# Nanobody swaps against a Bacteroidales lipoyl-binding domain-containing protein

The target is a lipoyl-binding domain-containing protein from Bacteroidales.

Target sequence: MSNTKYEKLQIDGVEYKTTFTSKWINRKKWEEPNLNLIESHIPGTILNINVKEGQEVEADDVLLTLQAMKMNNKITAPFSAKIKKIYVKAGDQIAKDTLMIELEE

Starting nanobody, numbered sequentially along the chain: EVQLVESGGGLVQTGDSLRLSCAASGSVDGVLIWAWFRQAPGKQRELVARVYINGQIYYADFAKVRFTISRDTAKQTVYLQMSSLRPEDTAVYYCAVRQRGTNYWGQGTQVTVSS

Predicted structure:
Amino acid sequence: MSNTKYEKLQIDGVEYKTTFTSKWINRKKWEEPNLNLIESHIPGTILNINVKEGQEVEADDVLLTLQAMKMNNKITAPFSAKIKKIYVKAGDQIAKDTLMIELEE
Amino acid sequence: EVQLVESGGGLVQTGDSLRLSCAASGSVDGVLIWAWFRQAPGKQRELVARVYINGQIYYADFAKVRFTISRDTAKQTVYLQMSSLRPEDTAVYYCAVRQRGTNYWGQGTQVTVSS
């Protein structure tokens, strides 16, 4: 036995019960925030990335090196985690507050 | 499970400072991230600041100069020190933790900044 799921939509006071495309259905006003993001605190250039997607890391392991004003800033893991996604690559020039790495607990 | 209670909100004037507190009770085992969010009327809830278990801190751009997040691990309490408050800071402020991959939220505390 399967349950059929549908979404309600109201247009000009008319209520519709139908299945929409996934893009339309996923247009939510608010989504649960993802706190497992590693973002830059400063602008700079990515010198190297020390990890790969799917790799497990321990707290304080170096994830990547960000060069700012000829200083090499090692970006480390805040806790033991798995690398879910890497959004940057070596050579990238990034602004502050750029998303670099997403972690998976 | 962790439970969170915020306090310290209120009505203040532009330029004032205010310190919010978030007391955690129950088990904090497995909590890796503490955070403050805020939600102004008609807007989405937005991150203000977060602190990781190893002490690393991240601030949203609007908060970097005027707000400070801190933890007192002995009291299991997280603070948000807000300085130079502006009417745009008017919002409900929520404490949140991430415990074993799940976000837990407090009830929120109202901050209203008058002109």
């Amino acid at each position: 036995m399967s349950n059929t799921k549908y979404e309600k939509l109201q247009i000009d006071g008319v209520e519709y019960k139908t299945t929409f495309t996934s893009k339309w259905i996923n247009r939510k006003k608010w989504e649960e925030p993802n706190l497992n993001l590693i973002e830059s605190h400063i602008p700079g250039t990515i010198l190297n990335i020390n990890v790969k997607e799917g790799q497990e890391v321990e707290a304080d392991d170096v994830l990547l090196t960000l060069q700012a004003m000829k200083m090499n800033n090692k970006i480390t893991a805040p806790f033991s985690a798995k690398i879910k996604k890497i959004y940057v690559k070596a050579g990238d020039q990034i602004a502050k507050d750029t998303l670099m790495i997403e972690l998976e607990e | 499970e962790v439970q969170l209670v915020e306090s310290g909100g209120g009505l203040v004037q532009t330029g004032d400072s205010l310190r919010l507190s978030c007391a955690a009770s129950g088990s904090v085992d497995g909590v890796l991230i503490w955070a403050w969010f805020r939600q102004a009327p008609g807007k989405q809830r937005e991150l203000v600041a977060r602190v990781y278990i190893n002490g690393q801190i991240y601030y949203a751009d609007f908060a970097k100069v005027r707000f400070t997040i801190s933890r007192d691990t002995a009291k299991q309490t997280v603070y948000l020190q807000m300085s130079s408050l502006r009417p745009e800071d008017t919002a409900v402020y929520y404490c949140a933790v991430r415990q074993r991959g799940t976000n837990y939220w407090g009830q929120g505390t109202q901050v209203t900044v008058s002109s």

All structures here, and every verdict on whether a swap strengthens, weakens or maintains binding, come from computation rather than measurement.

## Step 1: Y52F

The predicted effect of Y52F, in CDR2, is positive. Binder Y52 hydrogen-bonds to the backbone of target L37 and packs against target P78 and F79. Phenylalanine gives up that bond, keeps the packing and also reaches target I38. Nearby, binder I53 gains contact with target F79, while binder Q56 leaves target P78.

In these largely nonpolar surroundings, the ring seems to matter more than its hydroxyl. The Y52F variant becomes the working design.

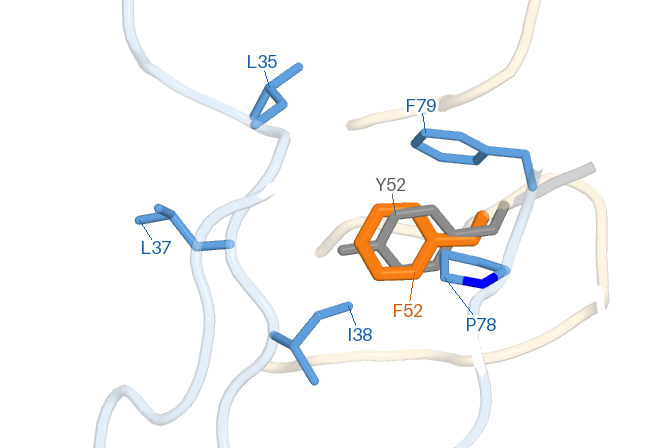
Y52F beside target L37, I38, P78 and F79, with the old side chain in gray, the new one in orange and target residues in blue. The close-ups each come from a single predicted structure, whose polar contacts are dashed; the text follows the consensus of the predictions, so the two can differ.

## Step 2: A35T

A35T, in CDR1, has a strongly negative predicted effect. Binder A35 only grazes target L35, and with threonine no reliable pose emerges. The slight contact may conceal a tight space that cannot take a larger, branched side chain. Alanine stays.

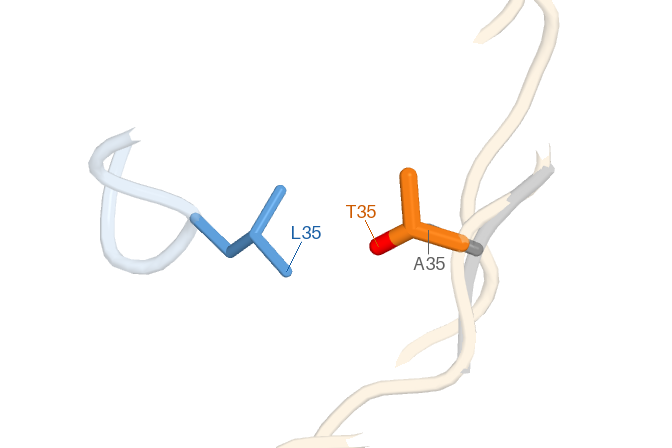
A35T near target L35, overlaid on the earlier pose.

## Step 3: I53D

For I53D, in CDR2, the predicted effect is negative. Binder I53 rests against target F79, whereas aspartate merely brushes target P78, and binder F52 loses target I38. Gains elsewhere, including a hydrogen bond from binder N54 to target D60, do not compensate. A carboxylate is probably a poor neighbor for this nonpolar patch, and the swap is dropped.

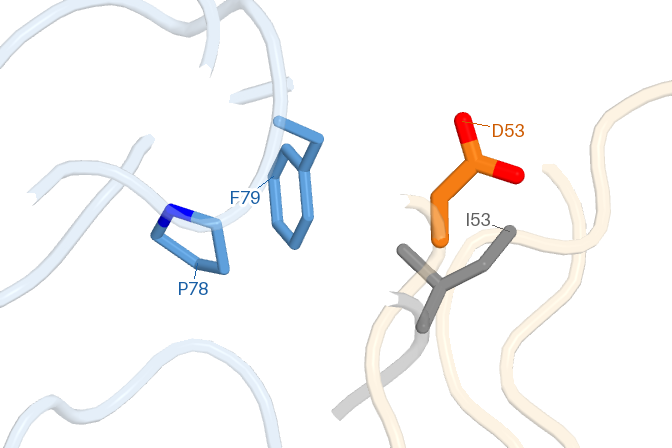
I53D with target P78 and F79.

## Step 4: R50G

Replacing CDR2 residue R50 with glycine has a large negative predicted effect. The arginine packs against target L37, hydrogen-bonds to its backbone and forms a salt bridge with target E39. Glycine has no side chain to do any of this, and the complex can no longer be modelled with confidence. R50 appears to anchor the binder to this target strand and is retained.

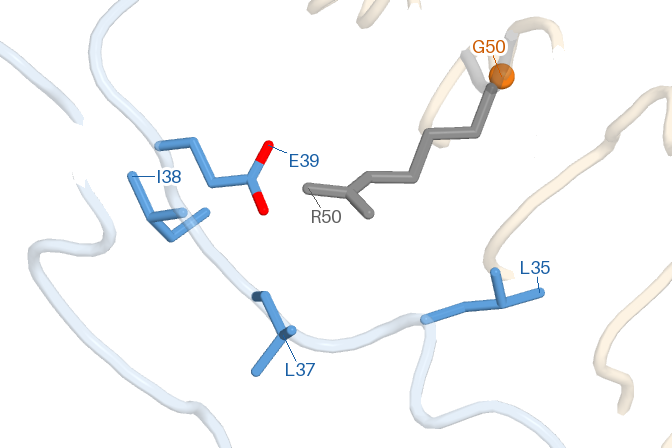
R50G by target L35, L37, I38 and E39, overlaid on the earlier pose.

## Step 5: L32I

L32I, in CDR1, comes out negative in the prediction. Binder L32 contacts target F79, and isoleucine touches both F79 and target E105. Binder N54 gains hydrogen bonds to target D60 and the backbone of target A77, but binder F52 slips off target I38. Branching closer to the backbone may disturb the neighboring loops, though the contacts do not settle the cause. The working design is unchanged.

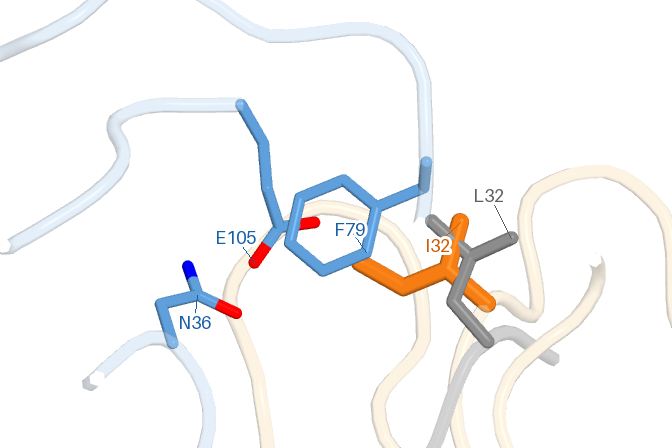
L32I among target N36, F79 and E105.

## Step 6: I33V

Shortening CDR1 residue I33 to valine has a positive predicted effect. Isoleucine lies against target L35, N36 and F79, while valine keeps only L35. Lost contacts do not explain a gain, but the smaller side chain may fit more easily while preserving the nonpolar contact with the target leucine. I33V joins the working design.

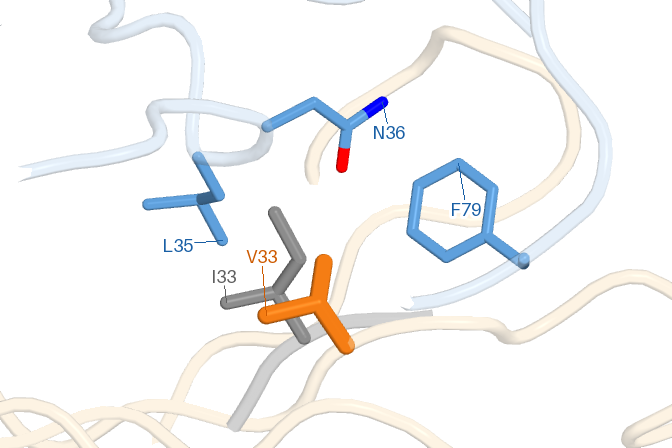
I33V with target L35, N36 and F79.

## Step 7: N54R

The predicted effect is negative for N54R, in CDR2. Binder N54 sits against target P78. Arginine keeps that contact, adds target A59 and forms a salt bridge with target D60, while binder I53 loses target F79. A salt bridge at the rim may repay too little of the cost of ordering a long, well-hydrated side chain. The swap is set aside.

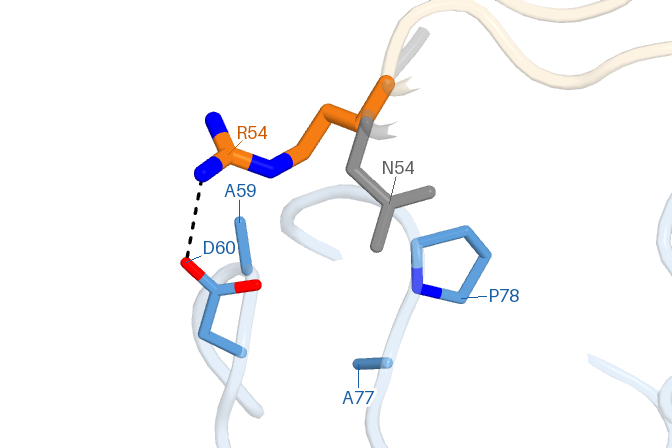
N54R near target A59, D60, A77 and P78.

## Step 8: V97T

V97T, in CDR3, is predicted to be essentially neutral. Valine and threonine are similar in shape, and each only skims target L35, although binder R98 loses its packing against that leucine in the variant. The added hydroxyl finds no partner on the target, so it seems to offer little. The working design keeps V97.

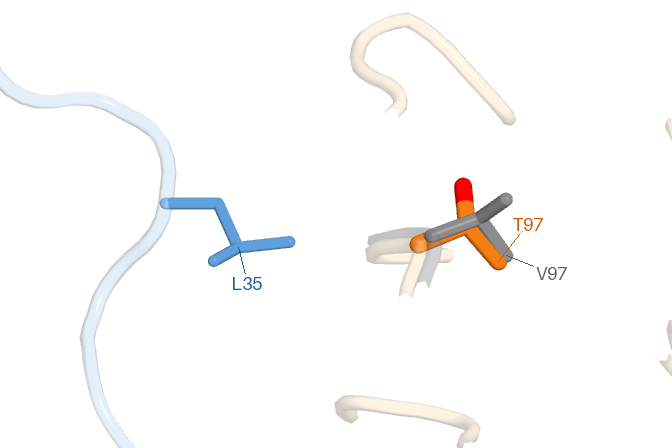
V97T next to target L35.

## Step 9: L32N

With L32N, in CDR1, the predicted effect is positive. In the current working design, binder L32 packs against target F79 and E105. Asparagine holds on to F79 and hydrogen-bonds to E105. A compact amide plausibly suits a spot between an aromatic ring and an acidic residue better than a purely nonpolar side chain does. The swap is carried forward.

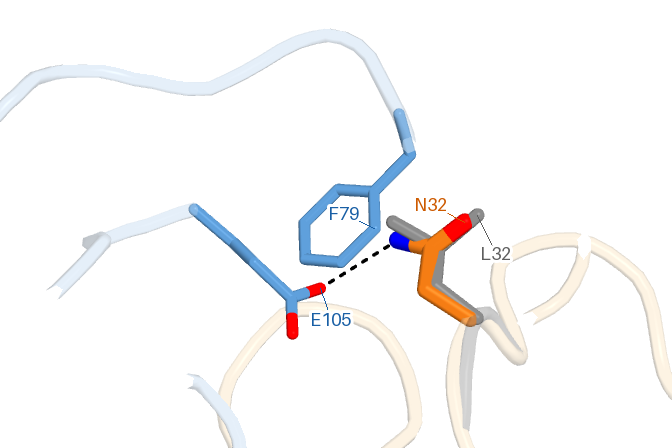
L32N with target F79 and E105, the earlier binder overlaid on the new pose.

## Step 10: V31I

A negative predicted effect follows from V31I, in CDR1. Neither side chain makes lasting contact with the target. Elsewhere, binder V33 gains target F79, and the backbone of binder R100 loses its hydrogen bond to target E105. The effect is probably indirect, with the extra bulk changing how CDR1 and CDR3 sit. V31 remains.

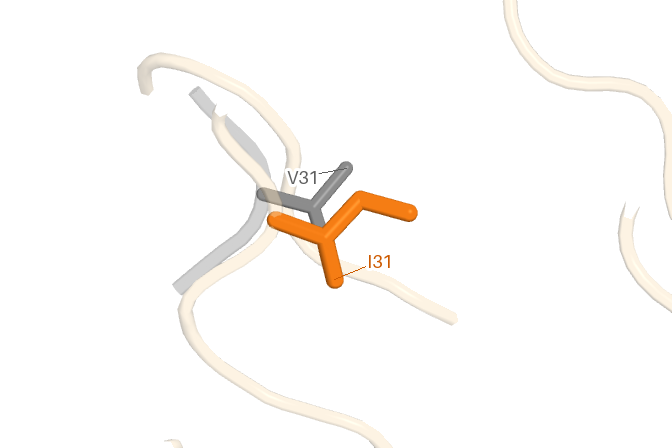
V31I, with no target residue close enough to be drawn.

## Step 11: I53L

I53L, in CDR2, has a negative predicted effect. Binder I53 by now only brushes target P78 and F79, while leucine packs against F79. Binder N54 also gains hydrogen bonds to target D60 and P78, the latter between backbones, and binder Q56 bonds to target T76. These added contacts do not account for the decline. Isoleucine, which may better support the loop's shape, is kept.

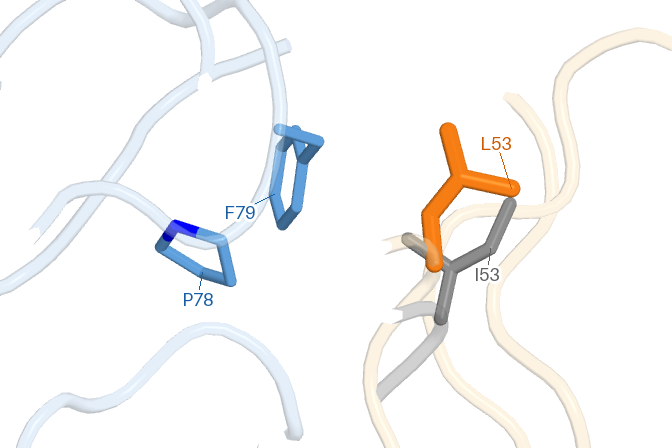
I53L beside target P78 and F79.

## Step 12: Q56W

The prediction changes little with Q56W, in CDR2. Binder Q56 hydrogen-bonds to the backbone of target T76, and tryptophan instead lies against target I75 and T76. Binder Y58 gains a hydrogen bond to the backbone of target E39, while binder F52 loses target I38. The gains and losses appear to cancel, and the swap is not adopted.

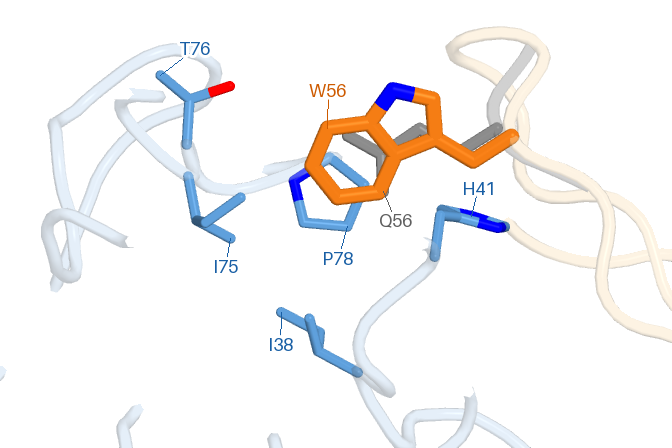
Q56W among target I38, H41, I75, T76 and P78.

## Step 13: A35I

The predicted effect of A35I, in CDR1, is sharply negative. Binder A35 now packs against target L35, but isoleucine only grazes target W30 and L35, and the binder shifts position. Framework residue F37 loses target P33 and L35, and binder R50 loses its bond to the backbone of target L37, despite new contacts for R50 and binder N54 elsewhere.

Together with A35T, this suggests that target L35 needs the room a small side chain leaves. Alanine again stays.

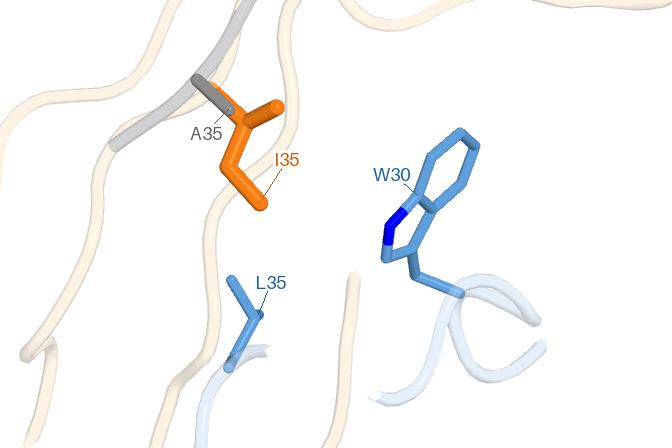
A35I with target W30 and L35, the earlier binder overlaid on the new pose.

## Step 14: I57T

For I57T, in CDR2, the predicted effect is positive. Binder I57 has only marginal contact with target H41. With threonine, the binder backbone at this position hydrogen-bonds to H41, and neighboring Y58 packs against target I38. Since the new bond comes from the backbone, the smaller, more polar side chain probably helps by letting this segment settle against the target. I57T enters the working design.

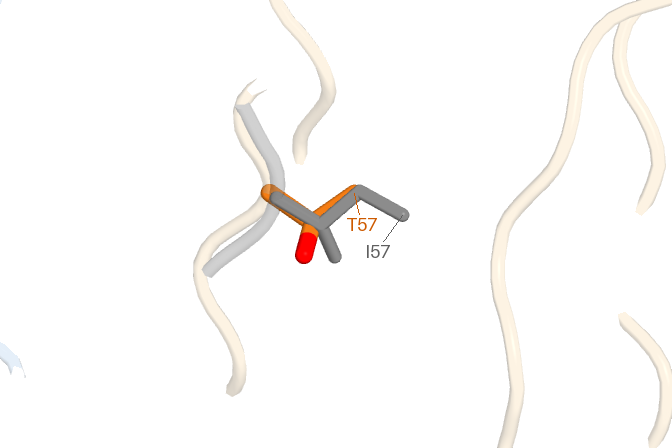
I57T, with only the binder drawn.

## Step 15: F52I

F52I, in CDR2, is strongly negative in its predicted effect. The binder's phenylalanine spans target N36, I38, P78 and F79, and isoleucine yields no dependable pose. Tyrosine and phenylalanine both support a modelled complex, so the site seems to need a broad, flat ring, with hydrophobicity alone falling short. F52 is retained.

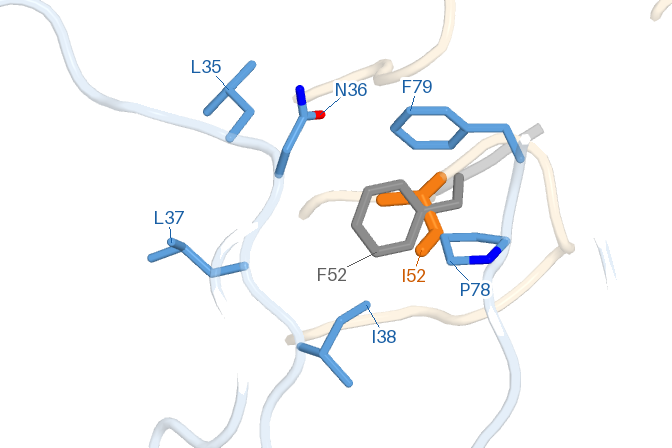
F52I among target N36, I38, P78 and F79, overlaid on the earlier pose.

## Step 16: N103R

A large negative predicted effect accompanies N103R, in CDR3. Binder N103 hydrogen-bonds to target E32 and the backbone of target P33. Arginine could in principle pair with the glutamate, yet the variant has no convincing placement on the target. The short amide probably fits a geometry that the longer side chain overshoots, and the swap is discarded.

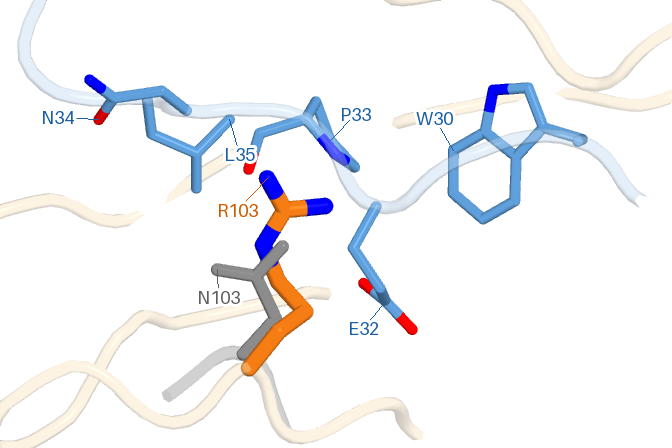
N103R by target E32, P33 and N34, overlaid on the earlier pose.

## Step 17: N32R

The predicted effect of N32R, in CDR1, is negative. Both asparagine and arginine contact target F79, and arginine forms no salt bridge with nearby target E105. Binder I53 gains target F79, while binder Y58 loses target I38. The longer side chain seems to bring bulk without a useful charge pairing, so N32 stays.

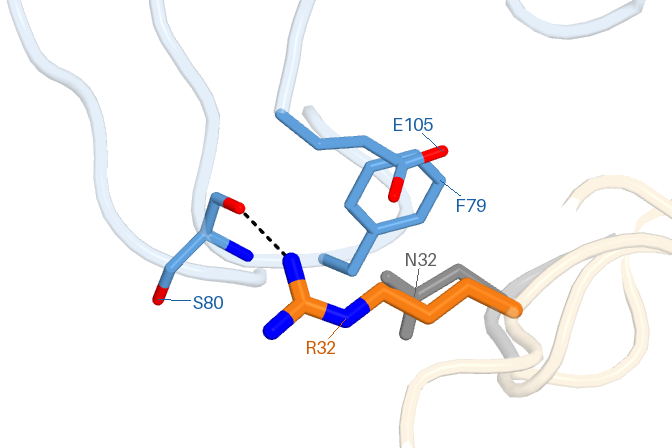
N32R near target F79, S80 and E105.

## Step 18: V33S

Changing CDR1 residue V33 to serine has a strongly negative predicted effect. Valine packs against target L35, while serine scarcely reaches it, and the pose moves. Binder A35 and F37 lose their packing against that leucine, and R50 loses its bond to the leucine's backbone. New packing on target L35 by binder R50 and F52, and a bond from binder N32 to target E105, do not make up for this.

Position 33 apparently needs some nonpolar bulk, with valine the best fit of the residues tried. The swap is dropped.

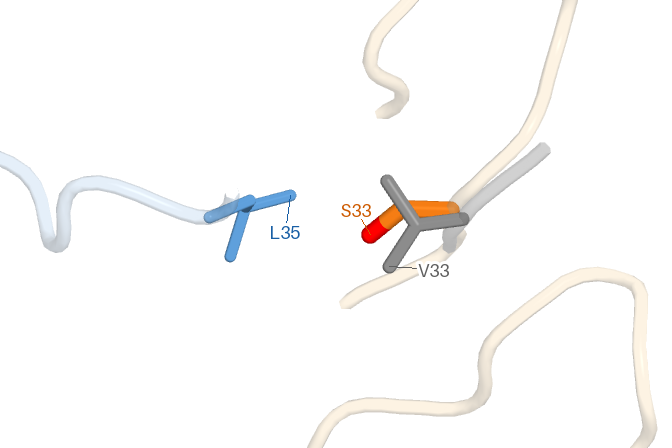
V33S with target L35, the earlier binder overlaid on the new pose.

## The resulting design

The best design overall carries L32N, I33V, Y52F and I57T. Its predicted binding is far better than that of the starting nanobody, and its interface is modelled with confidence.

Final sequence: EVQLVESGGGLVQTGDSLRLSCAASGSVDGVNVWAWFRQAPGKQRELVARVFINGQTYYADFAKVRFTISRDTAKQTVYLQMSSLRPEDTAVYYCAVRQRGTNYWGQGTQVTVSS

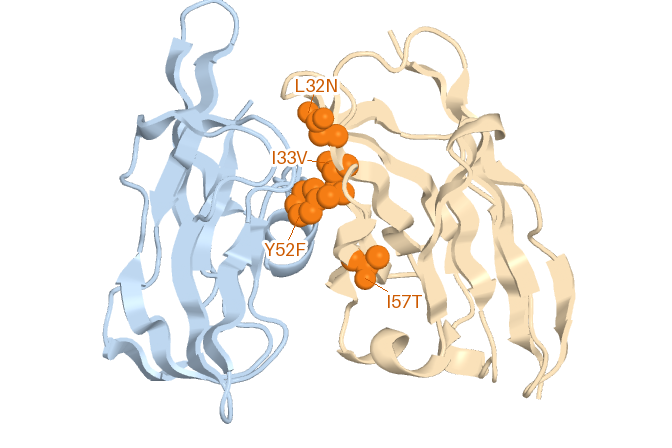
The whole final complex, with the target in pale blue, the binder in pale orange and side chains that differ from the start as orange spheres.

## What the predictions favor

Around target L35, the predictions favor a close nonpolar fit from binder V33, A35 and F37. Position 33 does best with valine and position 35 with alanine. Serine at the former and branched side chains at the latter are best avoided.

In CDR2, they favor a phenylalanine ring at 52 against target I38, P78 and F79, and arginine at 50 to engage the target backbone and E39. Threonine is preferred at 57, beside target H41, with binder Y58 packing alongside. Isoleucine at 53 outperforms aspartate and leucine.

Compact amides are favored at binder 103, facing target E32 and P33, and at binder 32, beside target F79, although the bond from N32 to target E105 does not persist in the final model. Binder R45 and W105 cover target W30, and the CDR3 backbone bonds to target E105, but these contacts were not probed directly.

Added size or charge brings no predicted benefit in the swaps tried. Arginine is unfavorable at binder 32, 54 and 103 despite nearby target acids, isoleucine is unfavorable at 31, and tryptophan at 56 is neutral. The predictions favor preserving the fit around target L35 and the L37–E39 strand over collecting extra contacts at the rim.